# Mutating a nanobody against an actinomycete protein

The starting design is a 122-residue nanobody with no reliably predicted position on its target, a putative transcriptional regulatory protein from Actinomycetes. All structures and binding outcomes here are computed, and none is backed by experiment.

Target sequence: MATQIAKALLDAPDFIRLGLMLALERRPTEPRARTMFLQVRAQAFGQLVENFREFTPGLTDAHAHQVATYAMAGADGLFIAKEVGGDAVDLVALFELHARAIYDMARRFVEERKKR

Starting nanobody: QVQLQESGGGLVQAGGSLRLSCAVSGSSLNNLKMDWYRQAPGKQRELVASLAGSGSTNYADSVKGRFTITRDNAKNTVYLQMNSLKPEDTAVYYCHAKQFGLGFTYRVTHYWGQGTQVTVSS

Residues are numbered sequentially along each chain, not by an antibody scheme, and CDR1, CDR2 and CDR3 are the nanobody's binding loops. Each trial mutates the baseline, meaning the best binder so far.

## Trial 1

Does mutating threonine 105 to isoleucine, in CDR3, improve or worsen binding?

Prediction: It worsens it. Isoleucine replaces a small polar side chain with a larger hydrophobic one, but neither version docks convincingly, so contacts cannot explain the drop. Thr105 stays.

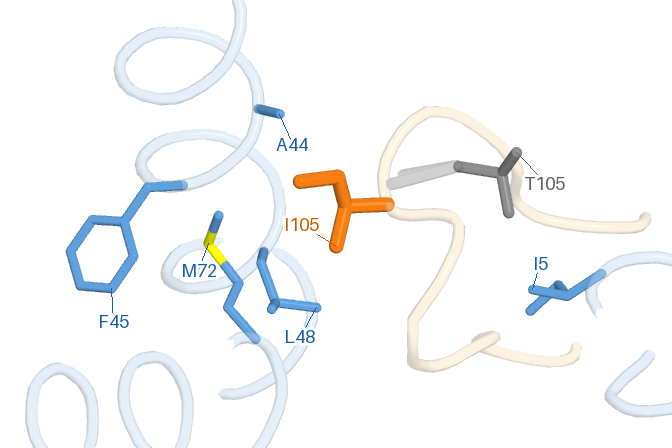
Threonine 105 (gray) to isoleucine (orange), with target Ile5, Ala44, Phe45, Leu48 and Met72 in blue. Each close-up shows one of several predicted models, with close polar atoms joined by dashes; some don't hold up in repeat predictions, and the text doesn't count them.

## Trial 2

Does mutating glycine 101 to valine and glycine 103 to serine reduce the binder's hold on the target?

Prediction: Yes, the hold is reduced. Losing the glycines may restrict the turns CDR3 can make, though there is still no dependable complex to check this against. Both glycines stay.

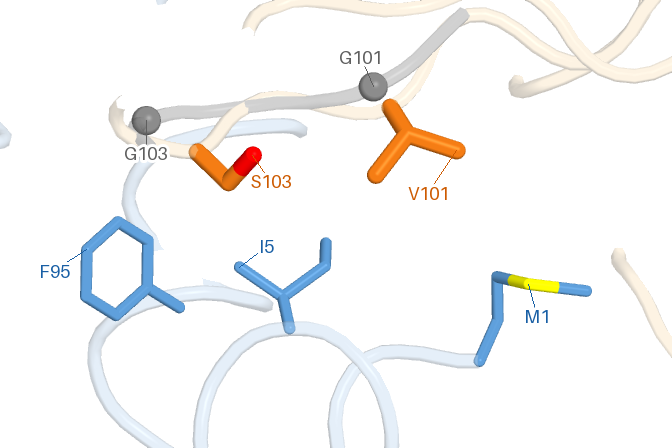
Glycine 101 to valine and glycine 103 to serine, with the old binder overlaid on the new pose beside target Met1, Ile5 and Phe95.

## Trial 3

Imagine a binder that differs from the baseline only by glycine 53 to asparagine, in CDR2. How would its affinity compare?

Prediction: Higher affinity than the baseline. The binder now takes up a defined position. Its Asn53 rests against target Phe55, makes a backbone-to-backbone hydrogen bond with it, and also hydrogen-bonds to target Thr56. These contacts may help settle a previously unanchored design. Asn53 is carried forward.

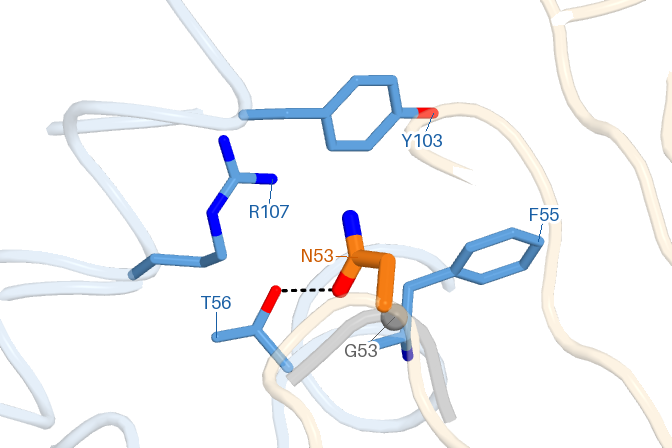
Glycine 53 to asparagine, with target Phe55, Thr56, Tyr103 and Arg107.

## Trial 4

Can I order asparagine 30 to tyrosine, asparagine 53 to methionine and valine 108 to histidine together without worrying about losing binding?

Prediction: No, binding likely drops sharply. In the baseline, binder Asn30 in CDR1 grazes target Tyr103 and Arg107, and binder Val108 in CDR3 grazes target Asn51. The mutant has no settled placement. Methionine lacks the hydrogen-bonding amide of Asn53, and the new rings may crowd the interface, but no single mutation can be blamed. All are discarded.

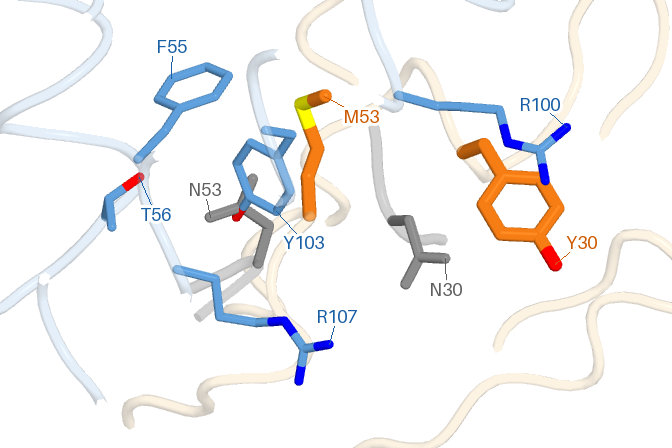
Asparagine 53 to methionine and asparagine 30 to tyrosine, with target Phe55, Thr56, Tyr103 and Arg107.

## Trial 5

How is the thermodynamic favorability of binding affected by asparagine 30 to aspartate, leucine 32 to serine and threonine 105 to asparagine?

Prediction: It goes up. In CDR1, Asp30 turns a glancing contact into a backbone hydrogen bond to target Arg107, whose positive charge may suit an acidic neighbor. Ser32 only brushes target Phe55, as the leucine did. In CDR3, Asn105 gives up threonine's faint contacts with target Lys7, Leu10 and Asp11.

Elsewhere, binder Tyr106 gains packing against target Met72, and binder Val108 against target Phe55. The credit cannot be divided, and all three mutations join the baseline.

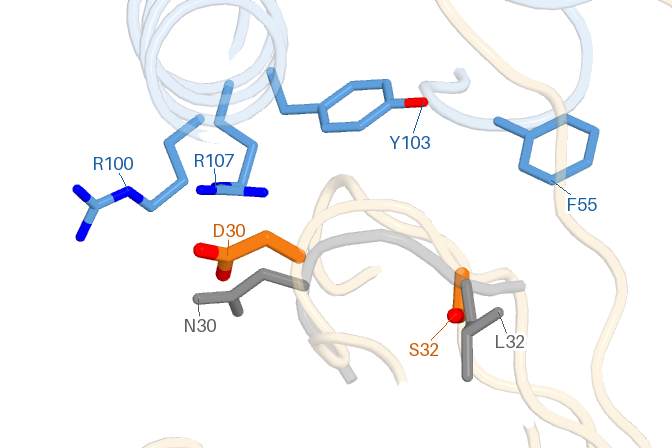
Asparagine 30 to aspartate and leucine 32 to serine, with target Phe55, Arg100, Tyr103 and Arg107.

## Trial 6

Does mutating glycine 26 to asparagine and tyrosine 106 to asparagine improve or worsen binding?

Prediction: Neither; it looks neutral. Position 26 in CDR1 makes no lasting contact either way. In CDR3, Tyr106 lies against target Ala44, Leu48 and Met72. Asn106 instead meets target Gln47 and Leu48 and hydrogen-bonds to the backbone of Ala44, while preserving its own backbone's bond to target Asn51.

Binder Phe104 also shifts from target Leu9, Ala75 and Asp76 toward Phe37 and Val40. The gains plausibly offset the losses, and the baseline is unchanged.

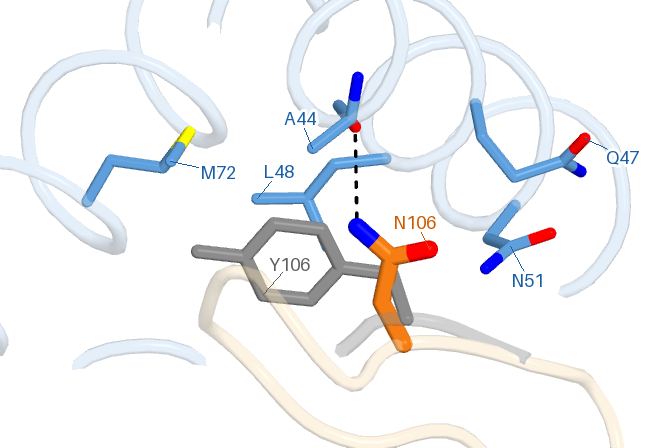
Tyrosine 106 to asparagine, with target Ala44, Gln47, Leu48, Asn51 and Met72.

## Trial 7

Does mutating phenylalanine 104 to leucine, in CDR3, reduce how well the binder holds on?

Prediction: Yes, the hold is reduced. The ring spans target Leu9, Ile16, Ala75 and Asp76, whereas leucine reaches only Leu9 and Ile16. Both side chains are hydrophobic, so size and shape probably make the difference. Binder Gln99 also loses contact with target Met1. Phe104 stays.

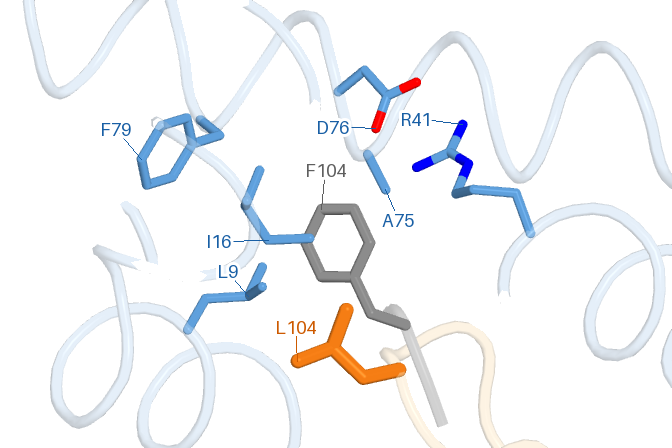
Phenylalanine 104 to leucine, with target Leu9, Ile16, Ala75 and Asp76.

## Trial 8

Imagine the baseline with only tyrosine 111 mutated to glutamine. How would its affinity compare?

Prediction: Lower affinity than the baseline. Neither residue at this CDR3 position touches the target consistently, so direct contacts do not explain the result. Binder Gln99 loses its packing against target Met1, which could reflect an indirect effect on the loop's shape. Tyr111 stays.

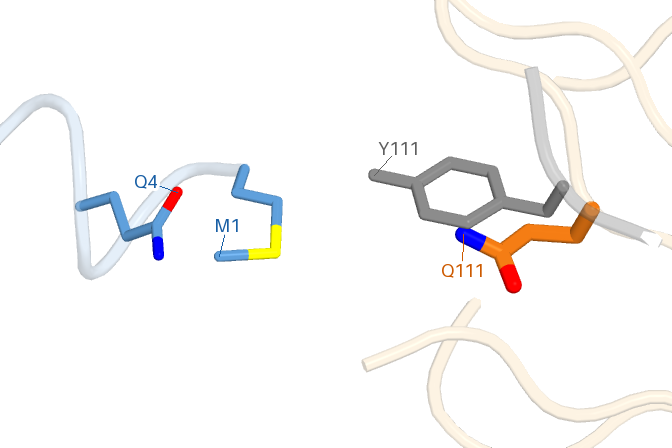
Tyrosine 111 to glutamine, with target Met1 and Gln4.

## Trial 9

Can I order leucine 102 to tyrosine together with tyrosine 106 to tryptophan without risking binding?

Prediction: No, binding likely falls a long way. Binder Leu102 nestles among target Phe52, Ala99, Ile102 and Tyr103, while binder Tyr106 covers target Ala44, Leu48 and Met72. With both enlarged, the binder can no longer be placed reliably. CDR3 may have become too bulky to fit against these helices, though either mutation could be responsible. Neither is kept.

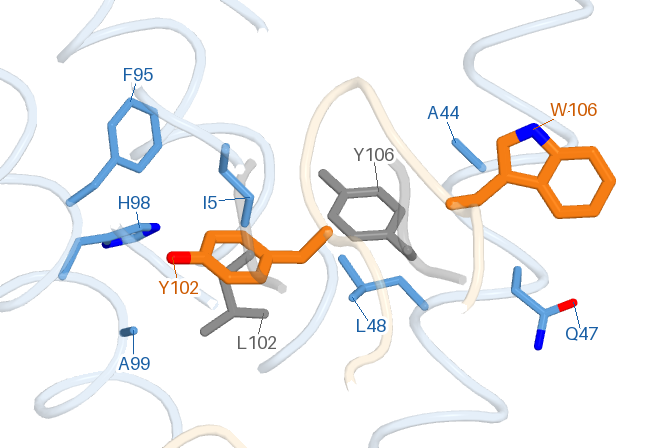
Leucine 102 to tyrosine and tyrosine 106 to tryptophan, with target Ala44, Leu48, Phe95 and Ala99.

## Trial 10

How do leucine 29 to isoleucine and glutamine 99 to methionine affect the thermodynamic favorability of binding?

Prediction: It goes up substantially. Position 29 in CDR1 has no persistent target contact before or after. In CDR3, Met99 lies against target Met1 as glutamine did, and its nonpolar side chain may be a better match for that methionine. Binder Asn53 also gains packing against target Arg107. These modest changes do not fully explain so large a gain, and neither mutation is tested alone. Both are carried forward.

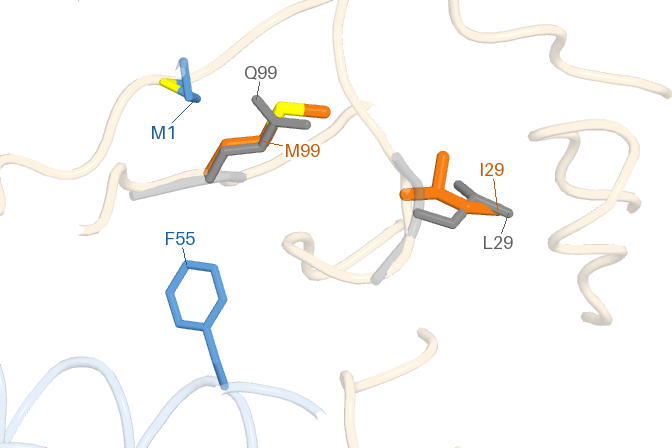
Glutamine 99 to methionine and leucine 29 to isoleucine, with target Met1 and Phe55.

## Trial 11

On this baseline, does mutating phenylalanine 104 to leucine improve or worsen binding?

Prediction: It worsens it greatly. Leucine again keeps target Leu9 and Ile16 but loses Ala75 and Asp76. This time no other contact disappears, which strengthens the inference that the ring's reach matters. Phe104 stays.

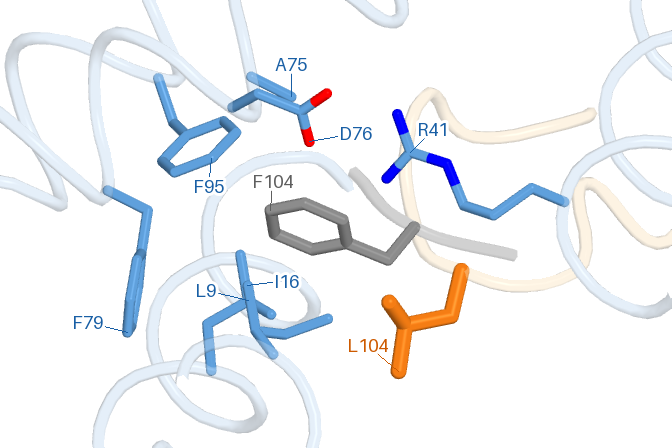
Phenylalanine 104 to leucine, with target Leu9, Ile16, Ala75, Asp76 and Phe95.

## Trial 12

Does mutating serine 32 to threonine and leucine 102 to aspartate loosen the binder's hold?

Prediction: Yes, the hold is much reduced. The binder loses its defined position. Its Ser32 only skims target Phe55, so the likelier cause is Asp102, which puts a charge where leucine met target Phe52, Ala99, Ile102 and Tyr103. Burying a carboxylate in such nonpolar surroundings is generally costly, although this trial does not isolate that effect. Both mutations are dropped.

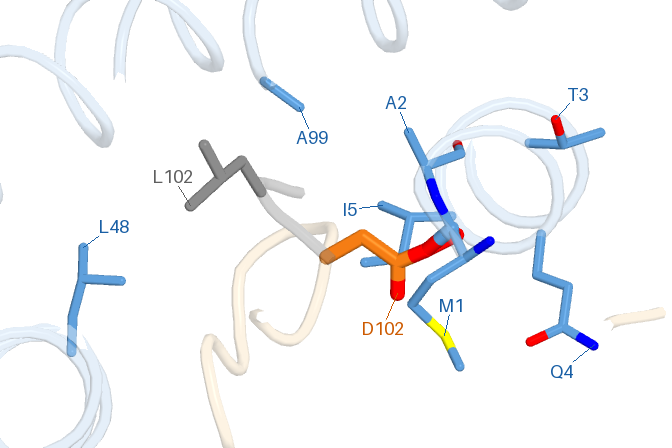
Leucine 102 to aspartate, with target Met1, Ile5, Leu48 and Ala99.

## Trial 13

Imagine a version that differs from the baseline only by serine 54 to asparagine, in CDR2. How would its affinity compare?

Prediction: Higher affinity than the baseline. Serine touches only target Thr56. Asparagine keeps that contact, reaches target Arg107 and hydrogen-bonds to the backbone of target Pro57, so its longer polar side chain seems to suit this target loop. Meanwhile, Arg107 trades its hydrogen bond and packing with binder Asn53 for a hydrogen bond with binder Asn31. Asn54 joins the baseline.

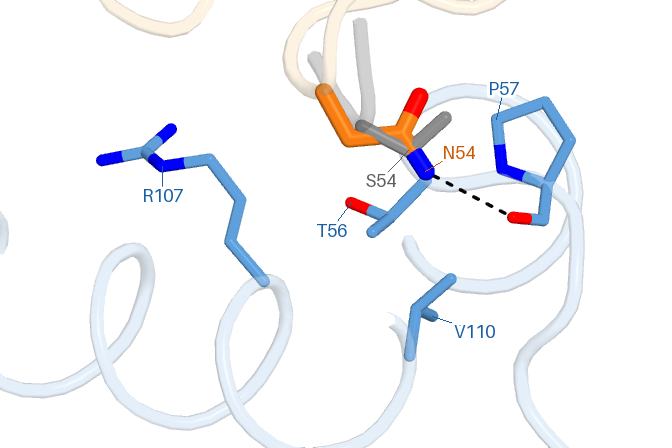
Serine 54 to asparagine, with target Thr56, Pro57, Arg107 and Val110.

## Trial 14

Can I order alanine 52 to asparagine, in CDR2, without worrying about losing binding?

Prediction: No, binding likely drops. Both residues sit against target Pro57, so the contacts offer no clear explanation. A small methyl group may simply fit the nonpolar proline ring better than an amide does. Ala52 stays.

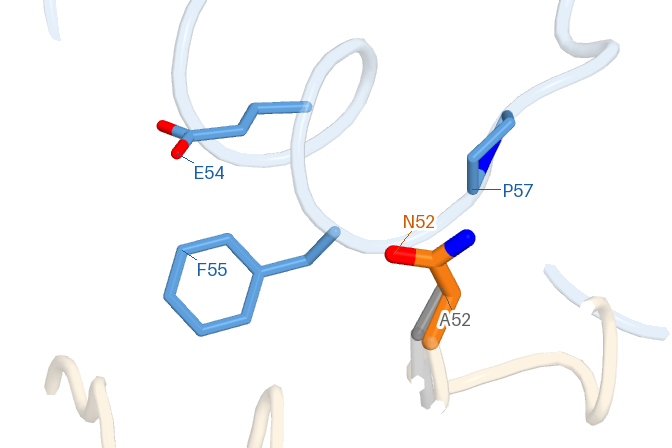
Alanine 52 to asparagine, with target Glu54, Phe55 and Pro57.

## Trial 15

How is the thermodynamic favorability of binding affected by asparagine 53 to glycine?

Prediction: It is essentially unaffected. Glycine keeps the backbone hydrogen bond with target Phe55 but loses the packing there and the bond to target Thr56. Binder Asp30 gains a salt bridge with target Arg107, which may compensate. The asparagine that helped in trial 3 appears to matter less now that other mutations support the interface. With no clear gain, the baseline keeps Asn53.

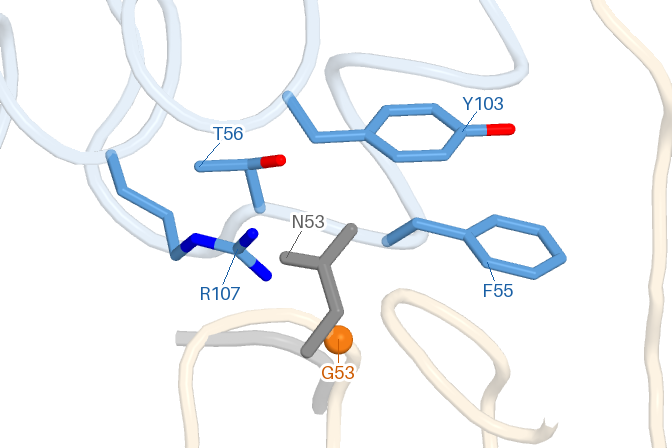
Asparagine 53 to glycine, with target Phe55, Thr56, Tyr103 and Arg107.

## Trial 16

Does combining serine 56 to valine with phenylalanine 104 to leucine improve or worsen binding?

Prediction: It worsens it. In CDR2, valine rests against target Pro57 just as serine does. Leu104 once more falls short of target Ala75 and Asp76 and is the probable cause, given trials 7 and 11. Valine's own effect is unresolved, and neither mutation is kept.

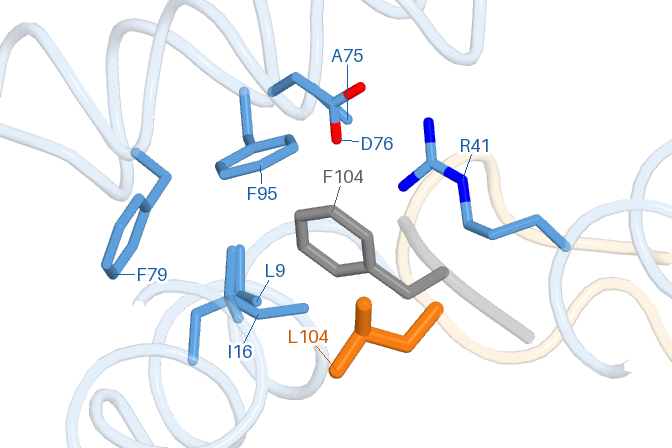
Phenylalanine 104 to leucine, with target Leu9, Ile16, Ala75, Asp76 and Phe79.

## Trial 17

Does mutating valine 108 to leucine, in CDR3, reduce the binder's hold on the target?

Prediction: Yes, the hold is greatly reduced. Leucine retains valine's contact with target Phe55 and adds target Asn51, while binder Asn31 loses its hydrogen bond to target Arg107. The longer side chain may nudge the binder out of position, though the contacts only partly account for so large a drop. Val108 stays.

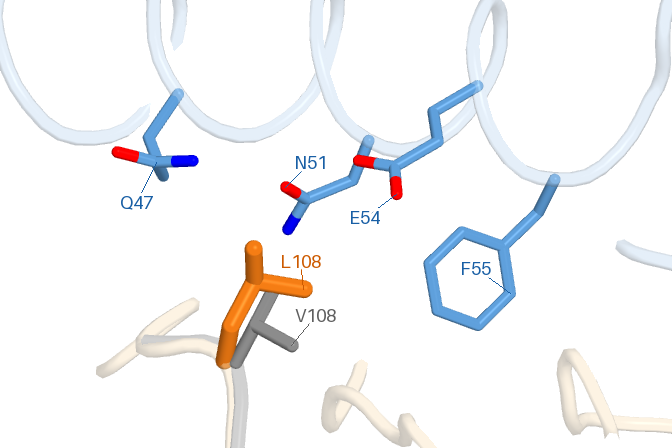
Valine 108 to leucine, with target Gln47, Asn51, Glu54 and Phe55.

## The final design

The best design comes from trial 13 and is predicted to bind far better than the start. Its new residues are Ile29, Asp30, Ser32, Asn53, Asn54, Met99 and Asn105, and its interface is modelled with confidence.

Final nanobody: QVQLQESGGGLVQAGGSLRLSCAVSGSSIDNSKMDWYRQAPGKQRELVASLANNGSTNYADSVKGRFTITRDNAKNTVYLQMNSLKPEDTAVYYCHAKMFGLGFNYRVTHYWGQGTQVTVSS

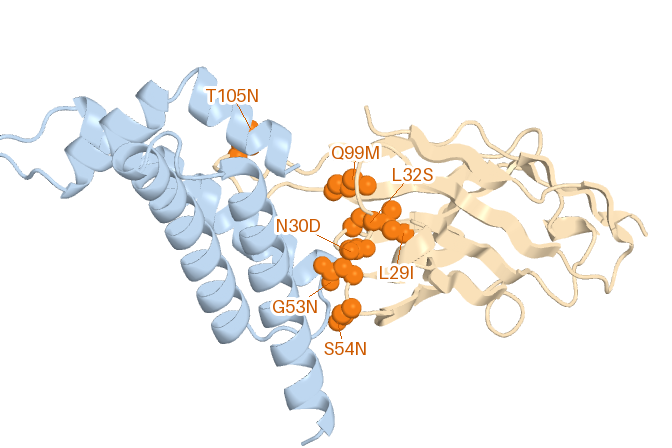
The whole final complex, with the target pale blue, the binder pale orange and side chains that differ from the start as orange spheres.

## What this target wants from a binder

The predictions favor closely fitted hydrophobic side chains in CDR3 against the target's helices: leucine at 102, phenylalanine at 104 and compact valine at 108. Binder Phe100, never mutated, adds packing against target Leu48, Asn51, Phe52, Phe55 and Tyr103. Position 106 appears to accept tyrosine or asparagine, both keeping the backbone bond to target Asn51. Met99 is favored in combination with Ile29.

Around this core, they favor a small Ala52 against target Pro57 and polar residues that supply hydrogen bonds. Binder Asn53 and Asn54 engage the target from Phe55 to Pro57, although glycine serves about as well at 53 in the final setting. Binder Asn31 bonds to target Arg107, and binder Lys33 and Lys98 form salt bridges with target Glu54, but none of these is tested by mutation.

The predictions argue against shrinking Phe104 to leucine, lengthening Val108, or placing an amide at 52 or 111. Less certainly, because other mutations came with them, they also discourage a negative charge at 102 and added bulk at 102 and 106 together.